Editing a minibinder against hydantoin racemase

The target was hydantoin racemase from Pyramidobacter: MSEKKKIGLIRVLTTPDQELLQLHGRMIESCFPGLSVESRCIADQDEGIHDEASHAKALPKVLALGRAFADENVDAVYISCAGDPGVGILQRELAVPVVGAGTATAHVASAYGVSVGVLGITDDVPEEIAKILGGRIVGSLRPPQIHTTLDLFRPDAMDALAEAGCALKSKGAKLLLLACTGLATINAAPELRRRVGLPVLDPLRCAATCLWTALC

The starting minibinder had this sequence: NQEEEDRRLLQELIEEFKEESEKGDLSLREAYEMFYEKFAERLKDDKDKFIRFHYRFMQAVMEFKEEEERRR

This is the structural model for those sequences.
């Protein structure tokens, strides 16, 4: 039995709920059985990351946790946030691979060489995604009913997401990029592929793919 | 306790979905409605539990629908 590769997963919000804490890791393990995920969250960050101030508050804690994982000899570090807090710094500092959800998804999208529609829960494209894809982004949409990750659990959320995806397709998108890990949490990609008729990139699976191909 | 009771309610809802879906194919939207109706008010002050319960429920829904497709 070959040994699994160990991933240190960093959640960028504080949660005492162990099942929620491990949710992203379990989704990764389900898709990539060669990976074993240990999940931790940063402390004193109930607000998560949603602006420049919360990002600055989270950053030193993300760095400390990444360093702790490296000291424990994990095979890689994964930061489960499309905003990619601390990803570049840890990539330069640590001897193990470091991947963030935003940059991983954007780089996977860029490999297709086509126009990309960004579907998220905010009006703006995350900075690193915009930087990587540049002019390939033909549009970015947030369904008007969806303002928070909790809105993704509304009965009409999938209809709203599919409508936004179709609008991005009409703008010339040949690929949809899901720019929020909450969209991975509800497993939106398969239904969006079916209803919109485009390839759809899920940020958790994109990051896990990058890790899996490098380590397994 | 409250956690144990909530878990029992979640399992009951999964079984209810399966039973109703066998009578007349339920859509994903209908599954979302069932979950929302059961848990939105009950878990309004515990978003962490709401999220993980929804994930668990929808995973069971998707697995059940995939099994139905294979039988047909």
């Amino acid at each position: 039995m070959s040994e699994k590769k160990k991933i240190g997963l960093i959640r960028v919000l504080t949660t005492p709920d162990q099942e929620l804490l491990q949710l992203h890791g379990r989704m990764i393990e389900s898709c990539f059985p060669g990976l074993s995920v240990e999940s931790r969250c940063i402390a004193d960050q109930d607000e998560g990351i949603h602006d420049e101030a919360s990002h600055a508050k989270a950053l030193p804690k993300v760095l400390a946790l990444g360093r702790a994982f490296a000291d424990e000899n994990v095979d890689a570090v994964y930061i489960s946030c499309a905003g990619d807090p601390g990803v570049g710094i840890l990539q330069r500092e640590l001897a193990v691979p470091v991947v963030g959800a935003g940059t991983a998804t954007a780089h996977v999208a860029s490999a297709y060489g086509v126009s990309v529609g960004v579907l998220g829960i905010t009006d703006d494209v995350p900075e690193e995604i915009a930087k990587i894809l540049g002019g390939r982004i033909v549009g970015s949409l947030r369904p008007p009913q969806i303002h928070t990750t909790l809105d993704l659990f509304r009965p009409d959320a999938m209809d709203a997401l599919a409508e936004a995806g179709c609008a991005l397709k009409s703008k010339g998108a040949k690929l949809l990029l899901l720019a929020c890990t909450g969209l991975a949490t509800i497993n939106a990609a398969p239904e969006l592929r079916r209803r919109v008729g485009l390839p759809v990139l899920d940020p958790l699976r994109c990051a896990a793919t990058c890790l899996w191909t490098a380590l397994c | 306790n409250q956690e144990e009771e909530d878990r029992r309610l979640l399992q009951e809802l999964i079984e209810e979905f399966k039973e109703e879906s066998e009578k007349g194919d339920l859509s994903l939207r209908e599954a979302y409605e069932m979950f929302y109706e059961k848990f939105a008010e009950r878990l309004k002050d515990d978003k962490d539990k709401f999220i993980r319960f929804h994930y668990r429920f929808m995973q069971a829904v998707m697995e059940f629908k995939e099994e139905e497709e294979r039988r047909r």

All structures and binding effects described here come from computation, not from measurement.

The first variant was D48T+H54M, both in the binder's third helix. D48 hydrogen-bonded to target T15 and lay against D17 and L20, while H54 rested on target F153. The variant was a poorer predicted binder, and the starting design remained the incumbent, the best design so far. No reliable binding arrangement emerged. Threonine may have been too short to keep the hydrogen bond, or methionine a worse partner for the aromatic ring.

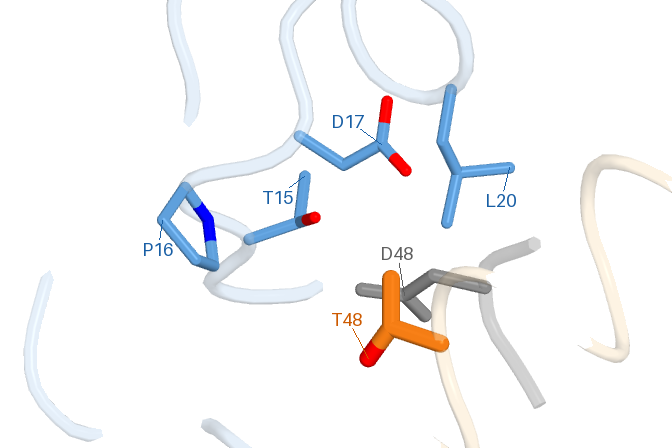
D48T is shown near target T15, D17 and L20, with the old side chain in gray, the new one in orange and target residues in blue. Each close-up shows one of several predicted models, with close polar atoms joined by dashes; only those that persist from model to model count as bonds in the text.

In R7Q+R29F, the edits fell on the first and second helices. R7 formed a salt bridge with target E19, and R29 formed one with D159 while touching D156. Computed binding went down, and the edits were dropped. The binder could not be placed with confidence, plausibly because neither neutral replacement could pair with an acidic side chain.

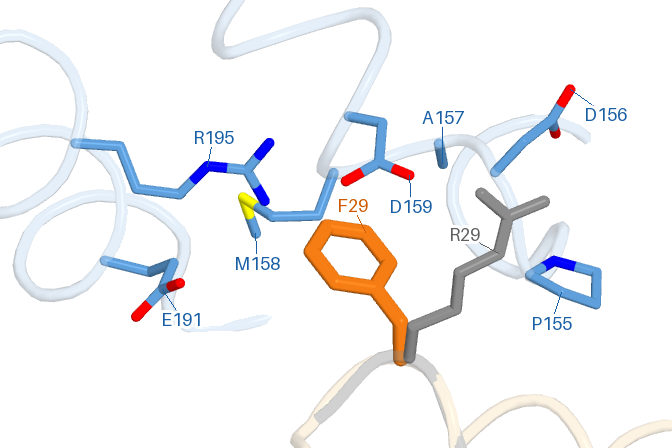
R29F is superimposed on the earlier complex near target P155, D156 and D159.

I51T+Y55R changed the third helix, where I51 nestled against target L20, L150 and F153, and Y55 lay on L23 and M27. This was predicted to impair binding, so the starting design stayed. The modelled complex was too uncertain to interpret, but a small polar residue and a charged one probably made poor covers for these hydrophobic side chains.

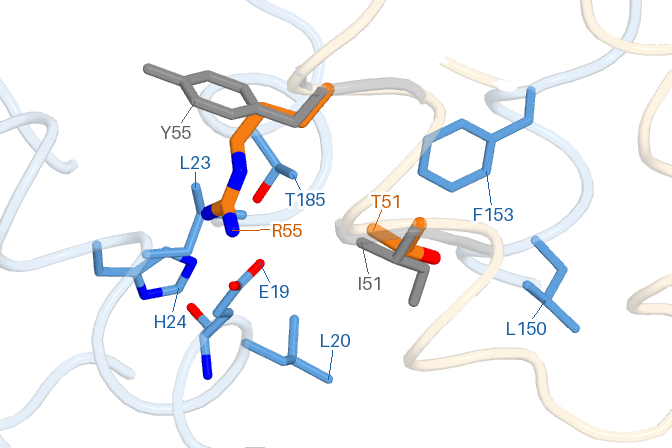
I51T+Y55R is superimposed on the earlier complex near target L20, L23, L150 and F153.

Y55L+R56K altered the same tyrosine, on target L23 and M27, and its neighbor R56, which paired with target E19. Predicted affinity increased, and this variant became the incumbent. L55 reached a different patch, made of target F153, T185 and I186. K56 kept the salt bridge to E19, although binder R52 lost its own. Leucine may have fitted its new surroundings well, but the gain could also have come from lysine.

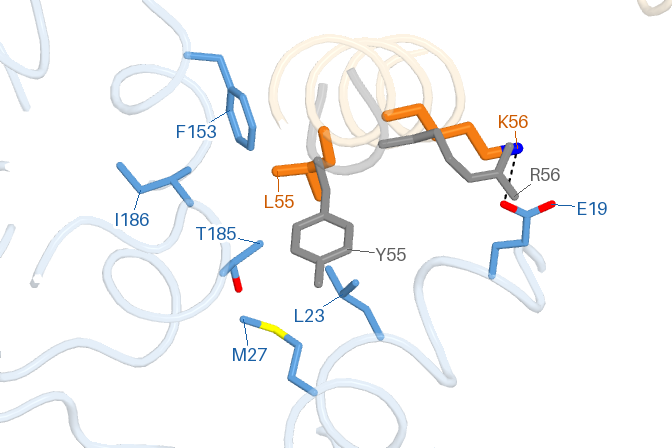
Y55L+R56K is shown with target E19, L23, M27, F153, T185 and I186.

K47L+D48I came next, at the start of the third helix. K47 leaned on target L150, and D48 held its hydrogen bond to T15 despite lying near the like charge of D17. Computed binding went down sharply, and neither edit was kept. No dependable complex was found. Isoleucine cannot form a side-chain hydrogen bond, a loss that may have outweighed any relief of charge repulsion.

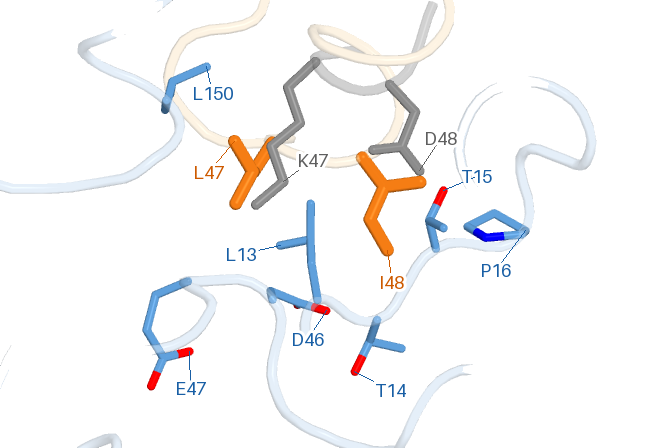
K47L+D48I is shown near target L13, T15, P16 and L150.

E33Q+Y36F+I51E involved E33 and Y36, which touched target P155 from the second helix, and I51, in its cluster of target L20, L150 and F153. The result was a much poorer predicted binder and was set aside. Its position on the target was uncertain. The likeliest cause was a carboxylate among hydrophobic groups, where giving up water is costly, though the milder edits may have contributed.

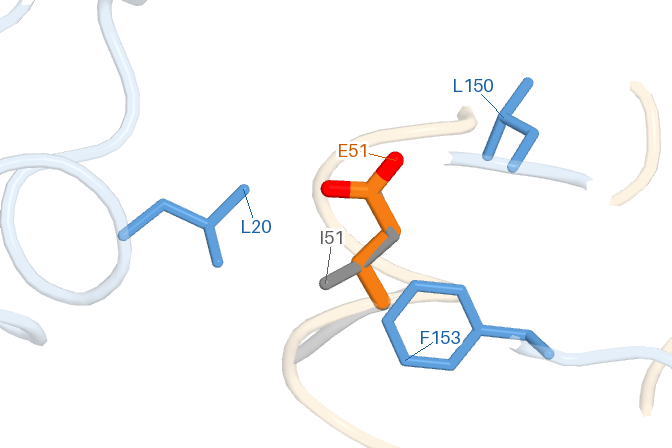
I51E is superimposed on the earlier complex beside target L20, L150 and F153.

R29F+K49E again replaced the arginine that touched target D156 and paired with D159, this time along with K49, a third-helix residue with no lasting target contact. Predicted affinity decreased steeply, leaving the incumbent unchanged. Again the binder had no convincing placement. Phenylalanine would forfeit the salt bridge, and E49 added negative charge to a binder facing several acidic residues.

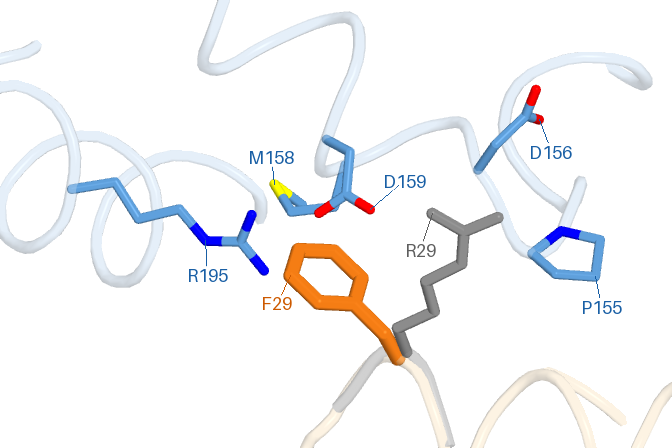
R29F is superimposed on the earlier complex beside target D156, M158 and D159.

Y32R changed a single second-helix residue, which lay against target F153 and P155. It was predicted to strengthen binding and was carried forward. R32 still touched P155, now also met M158, and formed a salt bridge with target E191. Binder R29 meanwhile settled onto P155 and hydrogen-bonded to its backbone. Arginine probably suited this spot because its long stem could lie along nonpolar groups while its charged tip reached the glutamate.

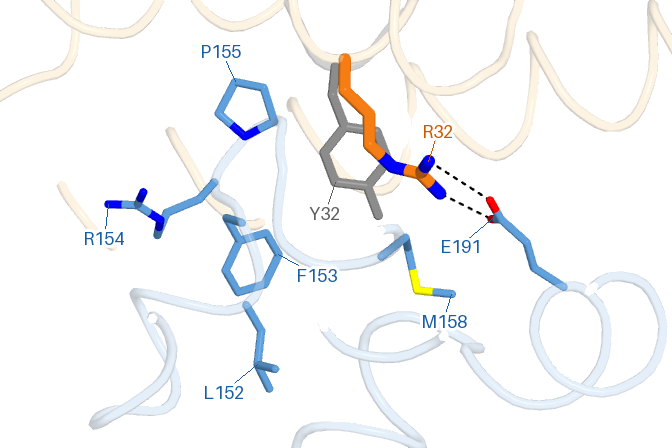
Y32R is shown with target F153, P155, M158 and E191.

L55Y+M62R restored the original tyrosine in place of the leucine on target F153, T185 and I186, and replaced M62, which had no steady contact farther along the third helix. Computed binding went up, giving a new incumbent. Y55 returned to target L23 and M27, R62 reached N187, and binder Y36 regained contact with target R154. The longer reach of arginine may have extended the interface. Since leucine and tyrosine had each appeared in a predicted gain, always with another edit, neither was clearly superior at position 55.

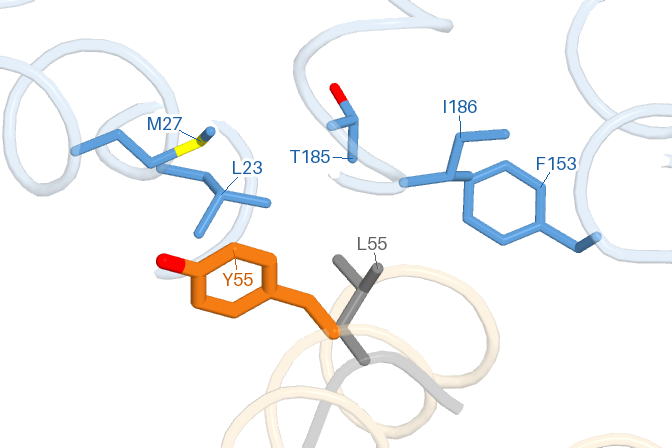
L55Y is shown with target L23, M27, F153, T185 and I186.

R29H+R62S replaced two arginines. R29 touched target P155 and D156, hydrogen-bonded to the P155 backbone and paired with D159, while R62 rested on N187. The edits were predicted to weaken binding and were discarded. H29 kept the P155 interactions but lost D156 and D159, and S62 made no lasting contact. Histidine is mostly uncharged and serine is short, so the lost salt bridge, the lost reach or both could explain the drop.

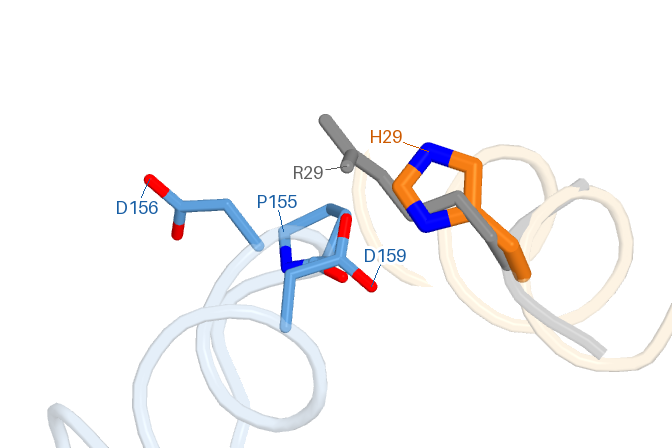
R29H is shown with target P155, D156 and D159.

R29K+D45N+K65M returned to R29, with its contacts to target P155, D156 and D159. It also changed D45, in a binder loop, and K65, in the third helix, neither of which steadily touched the target. This variant was a better predicted binder and took over as the incumbent. K29 lay against D159 and kept that salt bridge but gave up the other interactions, and N45 and M65 stayed clear of the target. Positive charge at position 29 therefore seemed to matter more than the backbone hydrogen bond, although the contacts did not explain the gain itself.

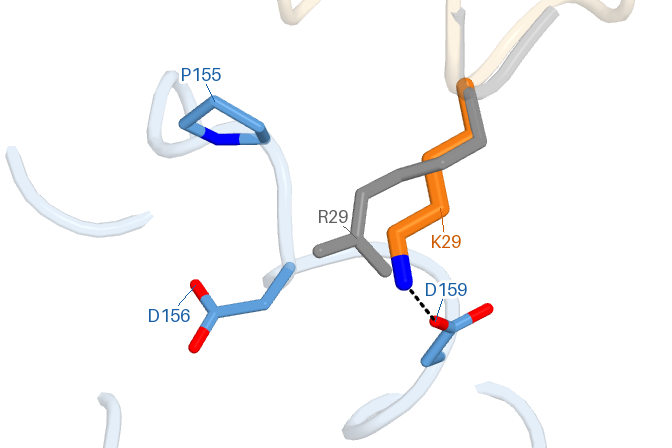
R29K is shown with target P155, D156 and D159.

R32F+D48Y put aromatic rings at two charged positions. R32 lay along target P155 and M158 and paired with E191, and D48 hydrogen-bonded to T15 beside D17 and L20. Binding was predicted to be severely impaired, and the incumbent stood. No trustworthy arrangement was obtained. Phenylalanine could not supply the salt bridge, and tyrosine may have been too bulky for the space beside T15.

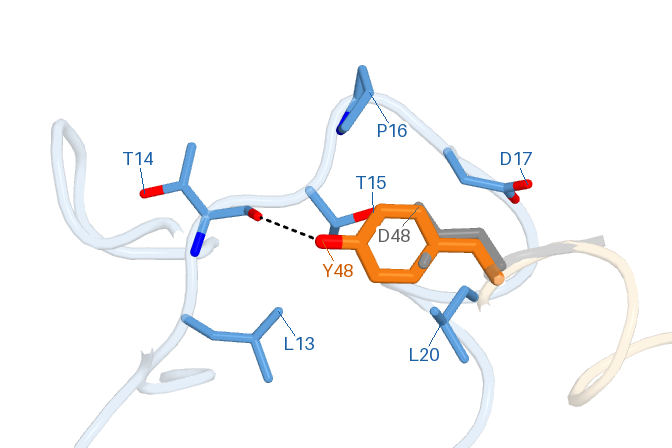
D48Y is shown near target T15, D17 and L20.

R32K+K49E+R52Q changed the partner of target E191 and two third-helix residues. In the incumbent, K49 only grazed target D17, whereas R52 formed salt bridges with D17 and E19. Predicted affinity fell greatly, and the variant was rejected. The binder docked differently, with K32 pairing with target E52 and E127, and its own E49 and Q52 making no stable contact. Removing positive charge opposite D17 and E19 probably undermined the original arrangement, so this was no clean test of lysine at position 32.

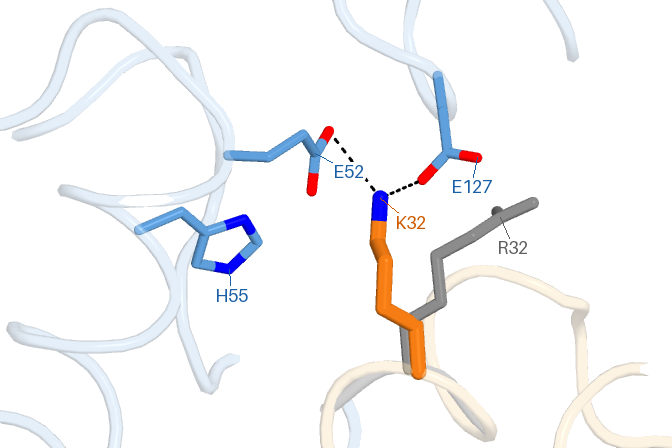
R32K is shown with target E52, H55 and E127, with the earlier binder superimposed on the variant.

D48E+I51K+R62K spanned the third helix, altering the hydrogen-bond partner of target T15, the isoleucine against L20, L150 and F153, and the arginine on N187. It proved a far poorer predicted binder and was not retained. The binder adopted another placement in which none of the new residues held on to the target. Lysine at position 51 was the chief suspect, since it, like glutamate earlier, brought a charge to a hydrophobic patch.

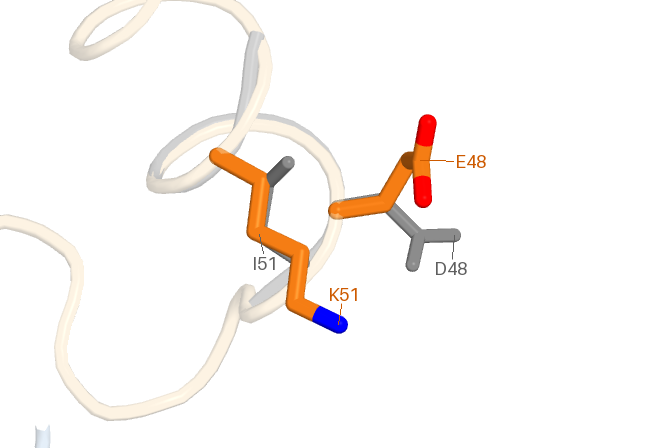
D48E+I51K is shown with the earlier binder superimposed on the variant and no target residue close enough to draw.

In R32K+Y36V+R62Y, the original side chains were R32 on target P155, M158 and E191, Y36 on R154 and P155, and R62 on N187. Computed binding dropped a long way, so the incumbent was kept. The prediction settled on no reliable complex. Valine may have been too small to cover the target loop, and lysine may not have matched the reach of arginine, but the effects could not be separated.

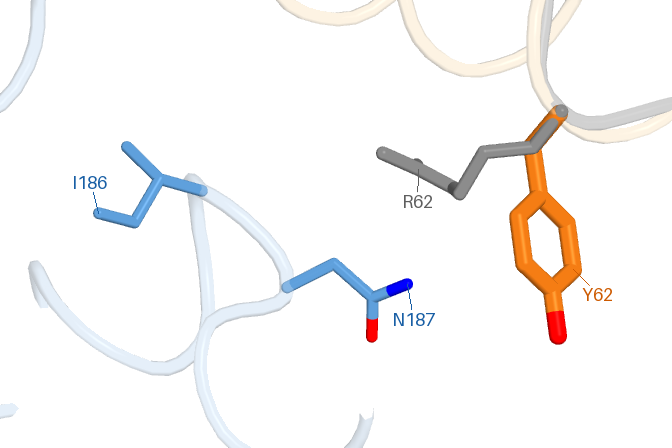
R62Y is superimposed on the earlier complex near target I186 and N187.

Y36E+R62I replaced the tyrosine on target R154 and P155 and the arginine on N187. It was predicted to weaken binding greatly and was dropped. The binder shifted, leaving E36 just brushing target F153 and P155 and I62 hardly touching N187, and binder K29 no longer lay snugly against D159. Glutamate might have paired with R154, but no such bridge appeared, which suggested that the broad ring was more useful here than a complementary charge.

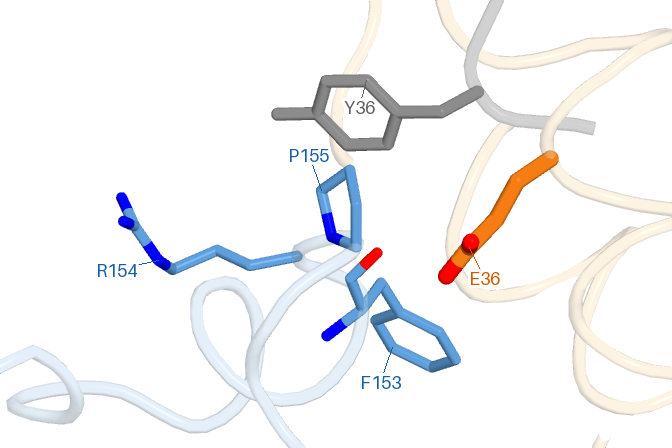
Y36E is shown with target F153, R154 and P155.

The best design overall carried R29K+Y32R+D45N+R56K+M62R+K65M. It was a far better predicted binder than the starting design, with a confidently modelled interface: NQEEEDRRLLQELIEEFKEESEKGDLSLKEAREMFYEKFAERLKNDKDKFIRFHYKFMQAVREFMEEEERRR

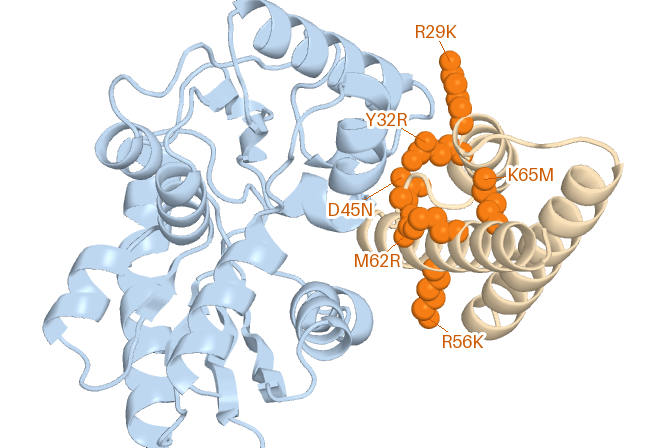
The whole final complex is shown with the target in pale blue, the binder in pale orange and the side chains that differ from the start as orange spheres.

For this target, the predictions favored a nonpolar center on the binder's third helix. I51 covered target L20, L150 and F153, with F50 and H54 also on F153 and K47 on L150. Position 55 accepted tyrosine or leucine, and on the second helix the ring of Y36 covered target R154 and P155.

Around that center, they favored long, positive side chains facing the target's acids: R7 and K56 at E19, R52 at D17 and E19, lysine or arginine at position 29 for D159, and R32 at E191. Only Y32R was tested alone, making it the best-supported edit. They also favored keeping D48 for its hydrogen bond to target T15 and R62 for its reach to N187.

The changes to avoid, judged only from variants with several edits, were polar or charged residues at position 51, neutral residues in place of the salt-bridging ones, small or acidic residues at position 36, glutamate at position 49, and replacement of D48 or R62.